Interviewer: The target is the outer membrane lipoprotein-sorting protein from Simiduia, possibly one domain of it, and the binder is a nanobody.

Target sequence: MATRMLFAALALVAAPTFASGLSQSEARALCDTQVSERQADQSDFKFRRNSMSDYRRGVYTFMYNYRAQSAGDTVSRKVKCVIEKDGGAIQTLEVEAGRWNF

Starting nanobody, numbered sequentially along the chain: EVQLVESGGGLVQPGGSLRLSCTTSTSSLRIFAMGWYRQAPGKQRELVASIFSNGRTVYADSMKGRFTISRDNARNTVFLEMNNLTTEDTAVYYCNALLDDRDDEYSNYWGQGTQVTVSS

Computed backbone of the complex, before any changes:
């Protein structure tokens, strides 16, 4: 009896019905939006579509550039975003002056 | 030049429902993603739900089963149906859009926000 209930519980856990995780472009979009939220002193964000990306063990790593307005000036920034494929949790979001050169 | 206009906020009792709308001034062909975010007093703005151009949706864990995002492409409008509301859902709700521009860029736009207040 206990053995049957354990197998039934394992079967229920082993058969998830949820959709697959984020695609690369969807995960990248979540990174972009989070950048715009955290950089409250900036506006008019223009994110470069071209990026370096890597995917390992359920985690995307993106490196990309954007430009924006800050105090009436155009600024250039580089981003590193580490985001989970499942659920879209951002592990790392680094924004610095400058550009990545691809 | 792109405008996002939110509506549908207001005062509602716990257990109640609201439907938020966000209309864009741009063609749905430019829209890569639209979404709802919220900011409660003293907190950072957080994702509620996003919908992508291919129709896929993403929800924050705390919104699962209570909130539904949908889109009417003909009207360039995104909706958020909010059910079984609690006082913890009190926040300003912001619409966000990420547009796929031809110059190999994504452009990001925020609405001005709509207040949702859940109070008895």
């Amino acid at each position: 009896m206990a053995t049957r209930m354990l197998f039934a519980a394992l079967a229920l856990v082993a058969a998830p019905t949820f959709a697959s995780g984020l695609s690369q472009s969807e995960a990248r979009a979540l990174c972009d939006t989070q950048v715009s939220e955290r950089q409250a002193d900036q506006s008019d964000f223009k994110f470069r579509r071209n990026s370096m990306s890597d995917y390992r063990r359920g985690v995307y790593t993106f490196m990309y550039n954007y430009r924006a307005q800050s105090a009436g000036d155009t600024v250039s920034r580089k981003v590193k975003c580490v985001i989970e494929k499942d659920g879209g949790a951002i592990q790392t979001l680094e924004v610095e002056a400058g550009r990545w050169n691809f | 030049e792109v405008q996002l206009v939110e509506s549908g906020g207001g005062l509602v009792q716990p257990g109640g429902s609201l439907r938020l709308s966000c209309t864009t001034s741009t063609s749905s062909l430019r829209i890569f993603a639209m979404g709802w975010y919220r900011q409660a007093p003293g907190k950072q703005r957080e994702l509620v739900a996003s919908i992508f151009s291919n129709g896929r949706t993403v929800y924050a864990d705390s919104m699962k089963g209570r909130f539904t995002i949908s889109r009417d492409n003909a009207r360039n409008t995104v909706f958020l149906e909010m059910n079984n509301l609690t006082t913890e859902d009190t926040a300003v709700y912001y619409c966000n859009a990420l547009l796929d521009d031809r110059d190999d860029e994504y452009s990001n736009y925020w609405g001005q926000g709509t207040q949702v207040t859940v109070s008895s």

All structures and binding outcomes here are computed from predicted interfaces; none has been measured. Take D104Y+E105A, two neighbors in CDR3. How does that mutant compare with the starting sequence?

Designer: It ranks lower, so the starting sequence remains the parent sequence. D104 forms a salt bridge with the target's R49, and Y104 keeps only the backbone-to-backbone hydrogen bond there. E105 has salt bridges with the target's R48 and R67 and lies against K46, F47 and R48; A105 retains only the K46 contact and a backbone hydrogen bond to R49. Losing acids beside a basic strand probably hurts, but the pair can't be split.

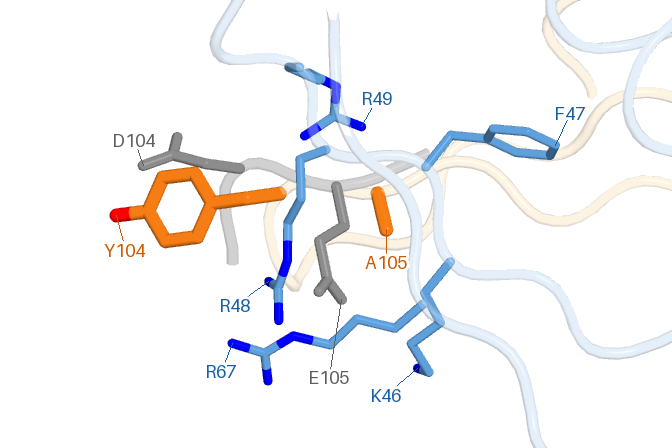
Close-up of D104Y+E105A, with the old side chains in gray, the new ones in orange and target residues K46, F47, R48, R49 and R67 in blue. Dashes in these pictures mark polar contacts in a single prediction; the text counts only contacts that most of the models share.

Interviewer: Next is L98I+D104E, also in CDR3. What happens?

Designer: Predicted affinity increases, and both mutations enter the parent sequence. I98 still touches A29 on a target helix but gives up L98's contact with D32. E104 holds R49 just as D104 did, by salt bridge and backbone hydrogen bond. Elsewhere, the binder's N108 gains a hydrogen bond to the target's T33, which may contribute. Which mutation matters more is unresolved.

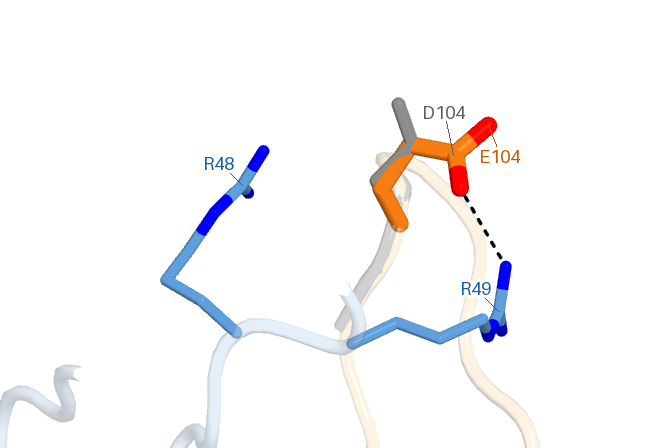
Close-up of D104E, with target residues R48 and R49.

Interviewer: N108 sits late in CDR3. What does N108D do?

Designer: It is strongly disfavored by the calculation, and N108 stays. In the parent sequence, N108 hydrogen-bonds to the target's T33 and S36 and rests against S36 and F47. With D108 the prediction no longer settles on a reliable placement, so there are no new contacts to read. The swap is nearly equal in size, so the added negative charge is the likely problem.

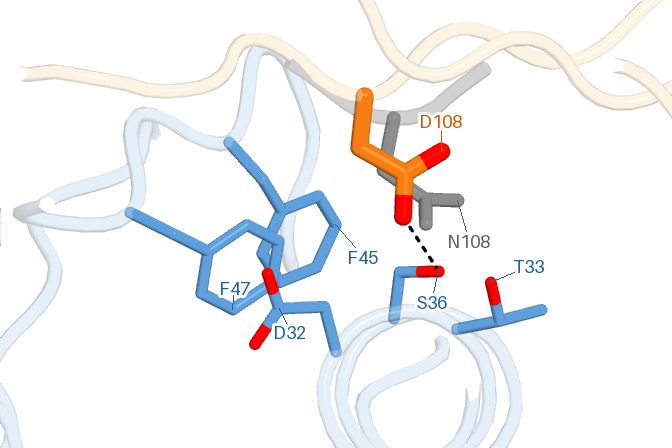
Close-up of N108D, with target residues D32, T33, S36, F45 and F47.

Interviewer: And N108H at the same position?

Designer: This one is also predicted to weaken binding, though less drastically than N108D, and the parent sequence is unchanged. H108 lies against the target's D32, T33 and F47, but both hydrogen bonds, to T33 and S36, are gone. The larger ring finds surface to touch, yet that apparently doesn't make up for the lost polar contacts.

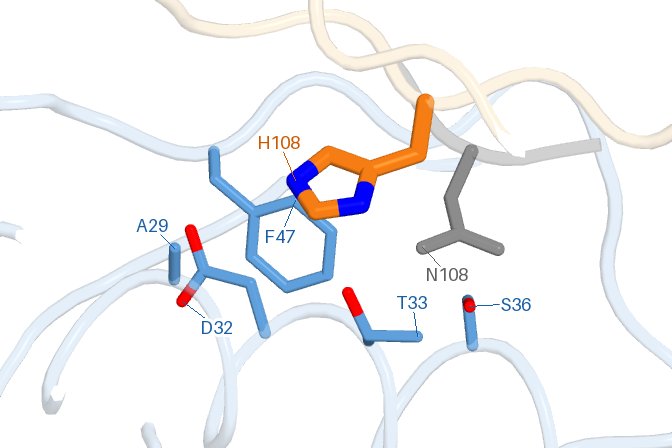
Close-up of N108H, with target residues A29, D32, T33, S36 and F47.

Interviewer: Now R102S+E104N, again in CDR3.

Designer: The pair is predicted to be harmless, with a rank about equal to the parent sequence, which is kept. R102 has no steady contact with the target, and neither does S102. N104 loses the salt bridge with R49 but keeps the backbone-to-backbone hydrogen bond. That backbone contact may be what counts at 104, although the two mutations were only tested together.

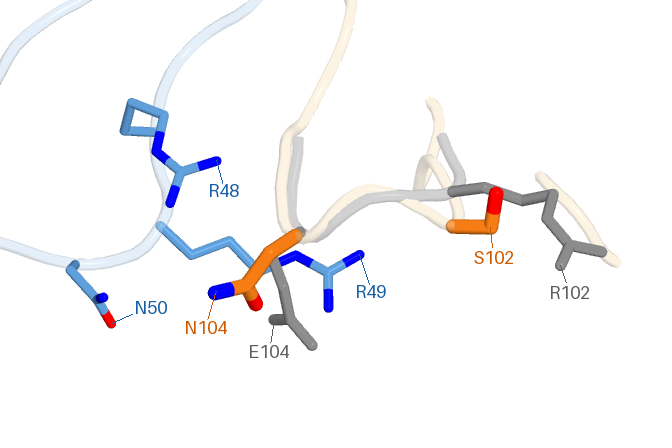
Close-up of R102S+E104N, with target residues R48, R49 and N50.

Interviewer: Y106R puts a positive charge in CDR3. How does it fare?

Designer: It ranks higher, and R106 joins the parent sequence. Like Y106, R106 pairs backbone to backbone with the target's F47 and lies along R49. On charge alone this is surprising, because R106 sits close to another arginine. The listed contacts don't explain the gain.

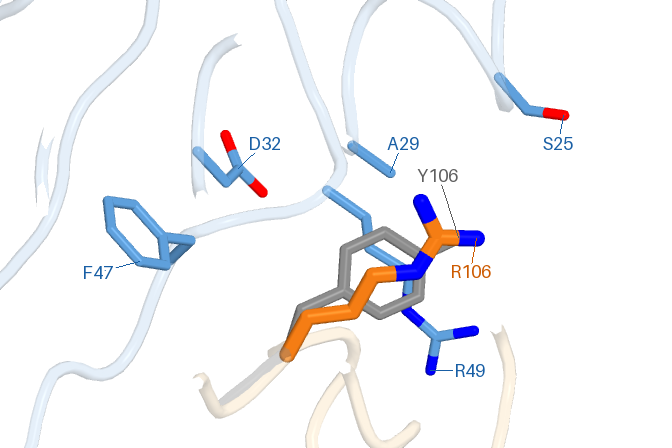
Close-up of Y106R, with target residues S25, A29, D32, F47 and R49.

Interviewer: E104D returns position 104 to the starting residue. Does it matter in this background?

Designer: Barely: the mutant scores level with the parent sequence, which keeps E104. In this model E104 meets R49 only through the backbone-to-backbone hydrogen bond. D104 keeps that bond and adds a salt bridge, yet predicted affinity doesn't move. The side chain's charge contact seems to be worth little here, perhaps because it lies at an exposed edge.

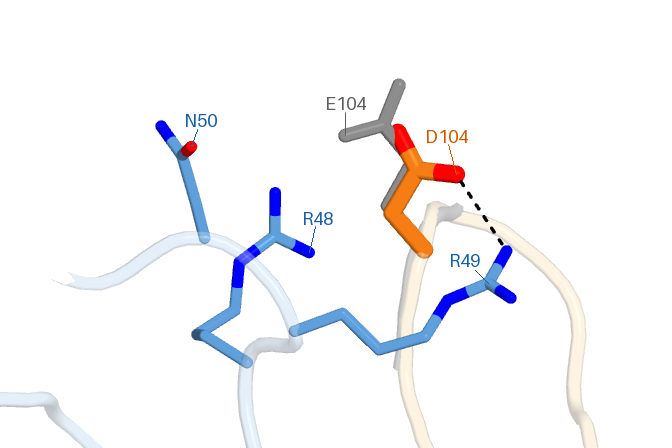
Close-up of E104D, with target residues R48, R49 and N50.

Interviewer: Over to CDR2. R56D reverses a charge. What does the prediction say?

Designer: The mutation is predicted to be helpful, and D56 is carried forward. That is unexpected from the contacts. R56 forms a salt bridge with the target's E26, and its side chain hydrogen-bonds to the backbone of G21. D56 has neither; it still touches E26, but as one acid near another. Nothing in the contacts accounts for the improvement.

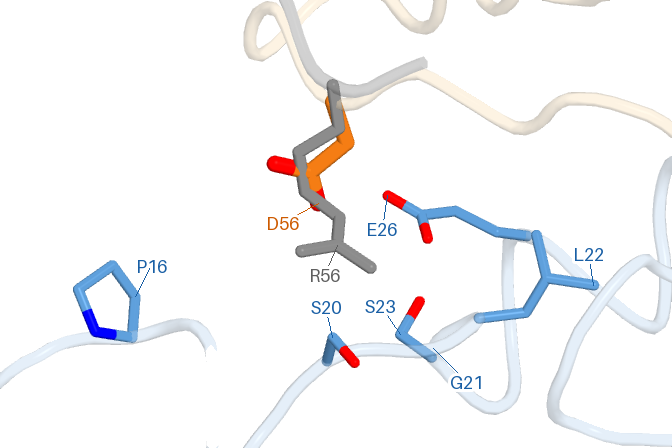
Close-up of R56D, with target residues P16, S20, G21, L22, S23 and E26.

Interviewer: Y59S+N96Q joins a CDR2 mutation to a CDR3 one. What is the result?

Designer: Predicted affinity decreases sharply, and neither mutation is kept. Y59 only grazes the target's G87, and S59 makes no steady contact. N96 hydrogen-bonds to T33 and packs against it; Q96 keeps the bond but not the packing. Around them, F52 loses its contact with the target's L30, and N108 loses its packing on T33 and its hydrogen bond to S36. The longer side chain at 96 may disturb its neighbors, but the pair doesn't isolate that.

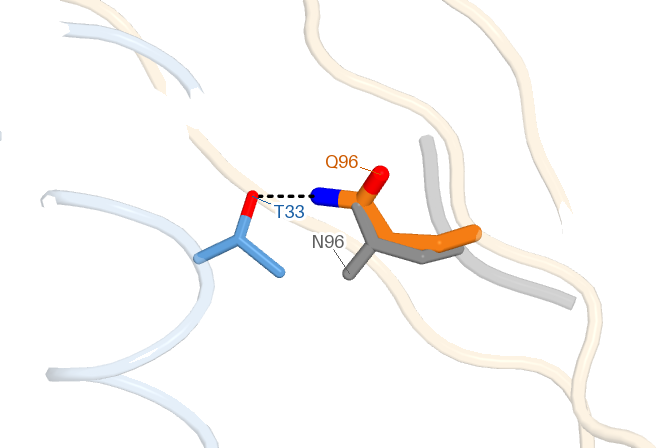
Close-up of N96Q, with target residue T33.

Interviewer: Back to 106, with R106Q. Does a neutral side chain suit the spot?

Designer: Not according to the prediction: the mutant ranks lower, and R106 stays. Q106 keeps the backbone-to-backbone hydrogen bond with F47 and removes the like-charge clash with R49, but it also loses the packing on R49. The shorter side chain probably covers less of the surface.

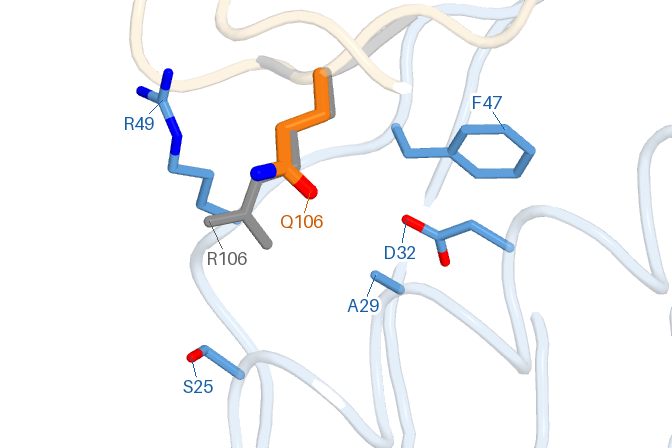
Close-up of R106Q, with target residues S25, A29, D32, F47 and R49.

Interviewer: E105Y replaces an acid with an aromatic residue. What changes?

Designer: Little in rank; it comes out about even, and the parent sequence keeps E105. The salt bridges from E105 to the target's R48 and R67 disappear. In exchange, Y105 spreads over K46 as well as F47 and R48. Broad aromatic contact may offset the missing charge pairs.

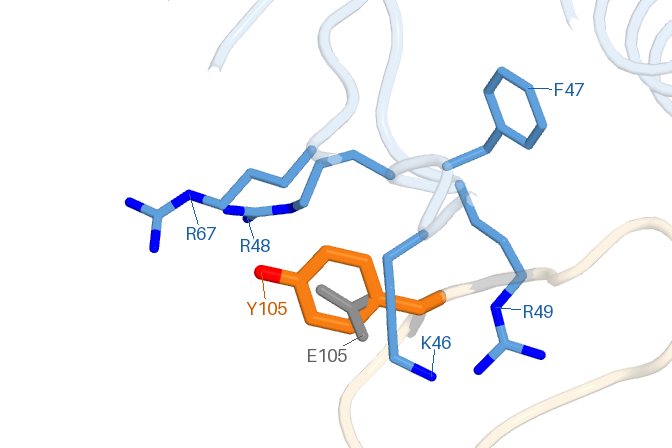
Close-up of E105Y, with target residues K46, F47, R48, R49 and R67.

Interviewer: F32M+F52H changes two phenylalanines, one in CDR1 and one in CDR2. What follows?

Designer: The calculation ranks it far lower, and both phenylalanines stay. F32 sits against S25 and A29 on the target's helix, while F52 covers L22, E26 and L30. In the mutant, the model can't place the binder with confidence. Replacing two large, greasy rings at once likely removes too much hydrophobic contact, though the blame can't be divided.

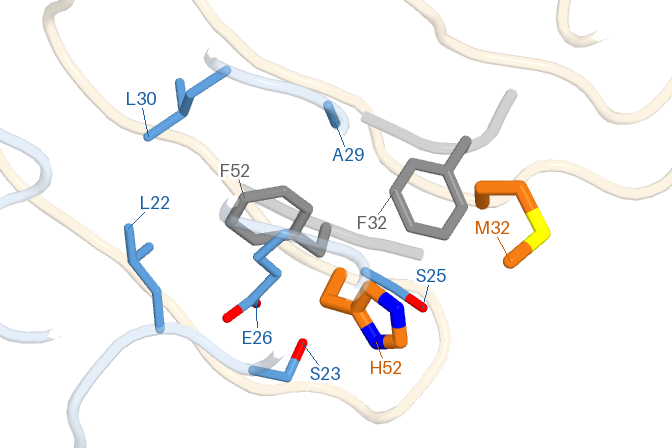
Close-up of F32M+F52H, with target residues L22, S23, S25, E26, A29 and L30.

Interviewer: F32V+F52R alters the same two positions. Could an arginine at 52 use the target's E26?

Designer: It does, in the model, yet the mutant is still predicted to bind less well than the parent sequence, which stands. R52 forms a salt bridge with E26, and its side chain hydrogen-bonds to the backbone of G21. V32, however, has no steady contact, and the whole binder shifts. Y37 and R45 trade or lose their old contacts, on T33 and E37. New polar bonds apparently don't replace the lost aromatic surface.

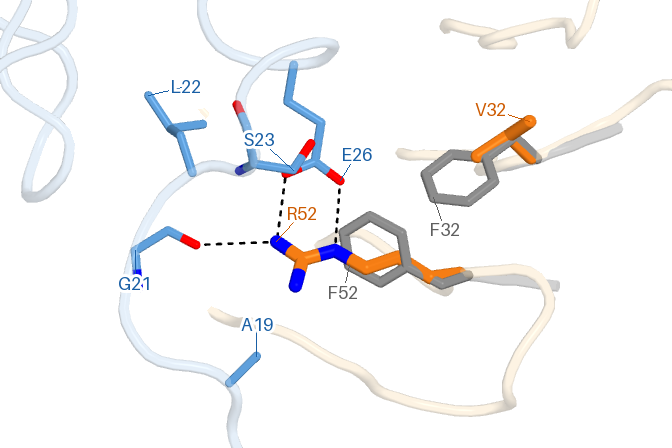
Close-up of F32V+F52R, with the old binder laid onto the new pose and target residues A19, G21, L22, S23 and E26.

Interviewer: F52N tests position 52 alone. What does it show?

Designer: A large predicted loss, so F52 remains. Without its contacts on L22, E26 and L30, the model again finds no dependable placement for the binder. Asparagine is smaller and polar, a poor match for a patch that includes two leucines. Here the drop belongs to position 52 by itself.

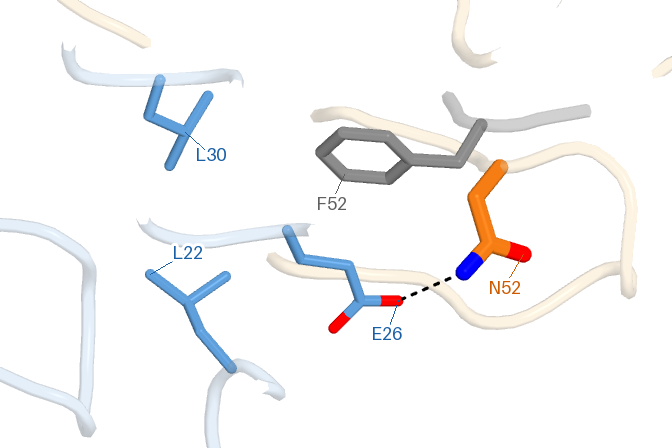
Close-up of F52N, with target residues L22, E26 and L30.

Interviewer: And F32L, which stays hydrophobic?

Designer: That is strongly disfavored too, and F32 is retained. L32 makes no steady contact, whereas F32 rests on S25 and A29. Being hydrophobic is evidently not enough in the model; the larger aromatic ring seems to be needed to cover the helix.

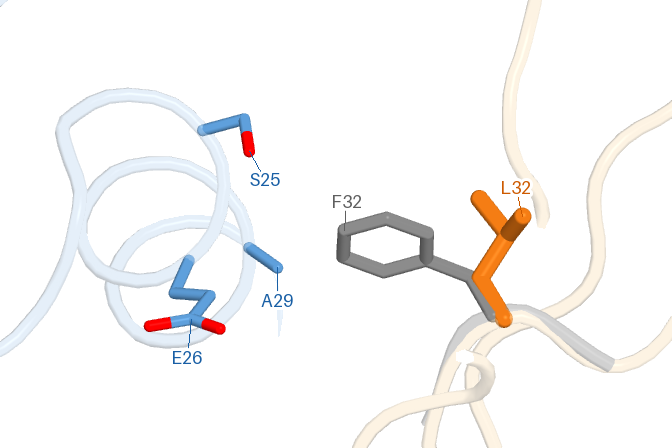
Close-up of F32L, with target residues S25, E26 and A29.

Interviewer: R106H is another option at 106. How does it compare?

Designer: Binding is predicted to weaken, and the parent sequence keeps R106. H106 preserves both the backbone-to-backbone hydrogen bond with F47 and the packing on R49. One loss appears nearby, where N108 no longer packs on T33. That may contribute, but the direct contacts at 106 don't explain the drop.

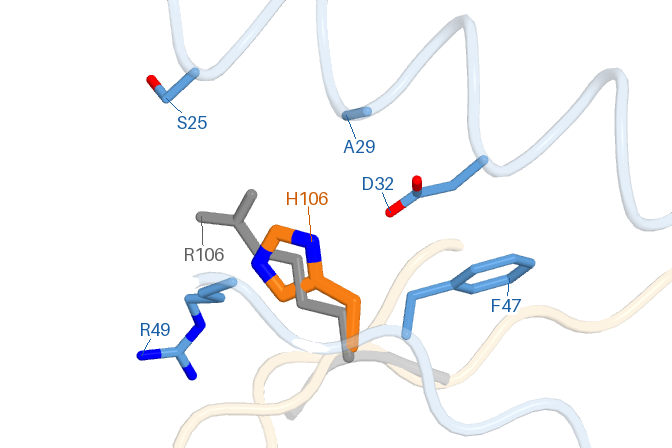
Close-up of R106H, with target residues S25, A29, D32, F47 and R49.

Interviewer: Which sequence stands at the end?

Designer: The parent sequence carrying R56D, L98I, D104E and Y106R. It ranks far above the starting nanobody in the predictions, with a confidently modelled interface.

Final sequence: EVQLVESGGGLVQPGGSLRLSCTTSTSSLRIFAMGWYRQAPGKQRELVASIFSNGDTVYADSMKGRFTISRDNARNTVFLEMNNLTTEDTAVYYCNAILDDRDEERSNYWGQGTQVTVSS

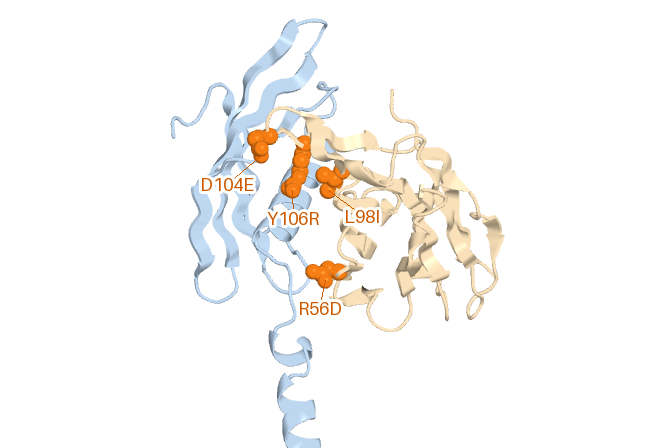
The whole final complex, with the target in pale blue, the binder in pale orange and the changed side chains as orange spheres.

Interviewer: So what does this target want from a binder?

Designer: First, the predictions favor phenylalanine at 32 and 52, set against the target's helix and the loop before it. Leucine at 32 and asparagine at 52 each fail badly alone, and the paired replacements also rank lower. Avoid small or polar substitutes there, even one that gains a salt bridge to E26.

Second, they favor asparagine at 108, where a compact, neutral, polar side chain reaches T33 and S36. Both an acid and a histidine do worse. Asparagine at 96 also looks worth keeping, although glutamine was tried only alongside Y59S.

Third, arginine is favored at 106 over tyrosine, glutamine and histidine, despite the nearby R49. Aspartate is favored over arginine at 56, despite E26. Treat both as observations without a clear mechanism, and as a warning against choosing residues by charge pairing alone.

Finally, the basic strand edge is more forgiving. At 105, glutamate and tyrosine rank alike, while alanine did poorly in a pair, so a side chain with reach seems preferable. At 104, glutamate and aspartate perform alike in the later background, and asparagine was harmless alongside R102S; tyrosine appeared only in the losing pair with E105A. Isoleucine at 98 came in with D104E, so its own benefit remains unproven.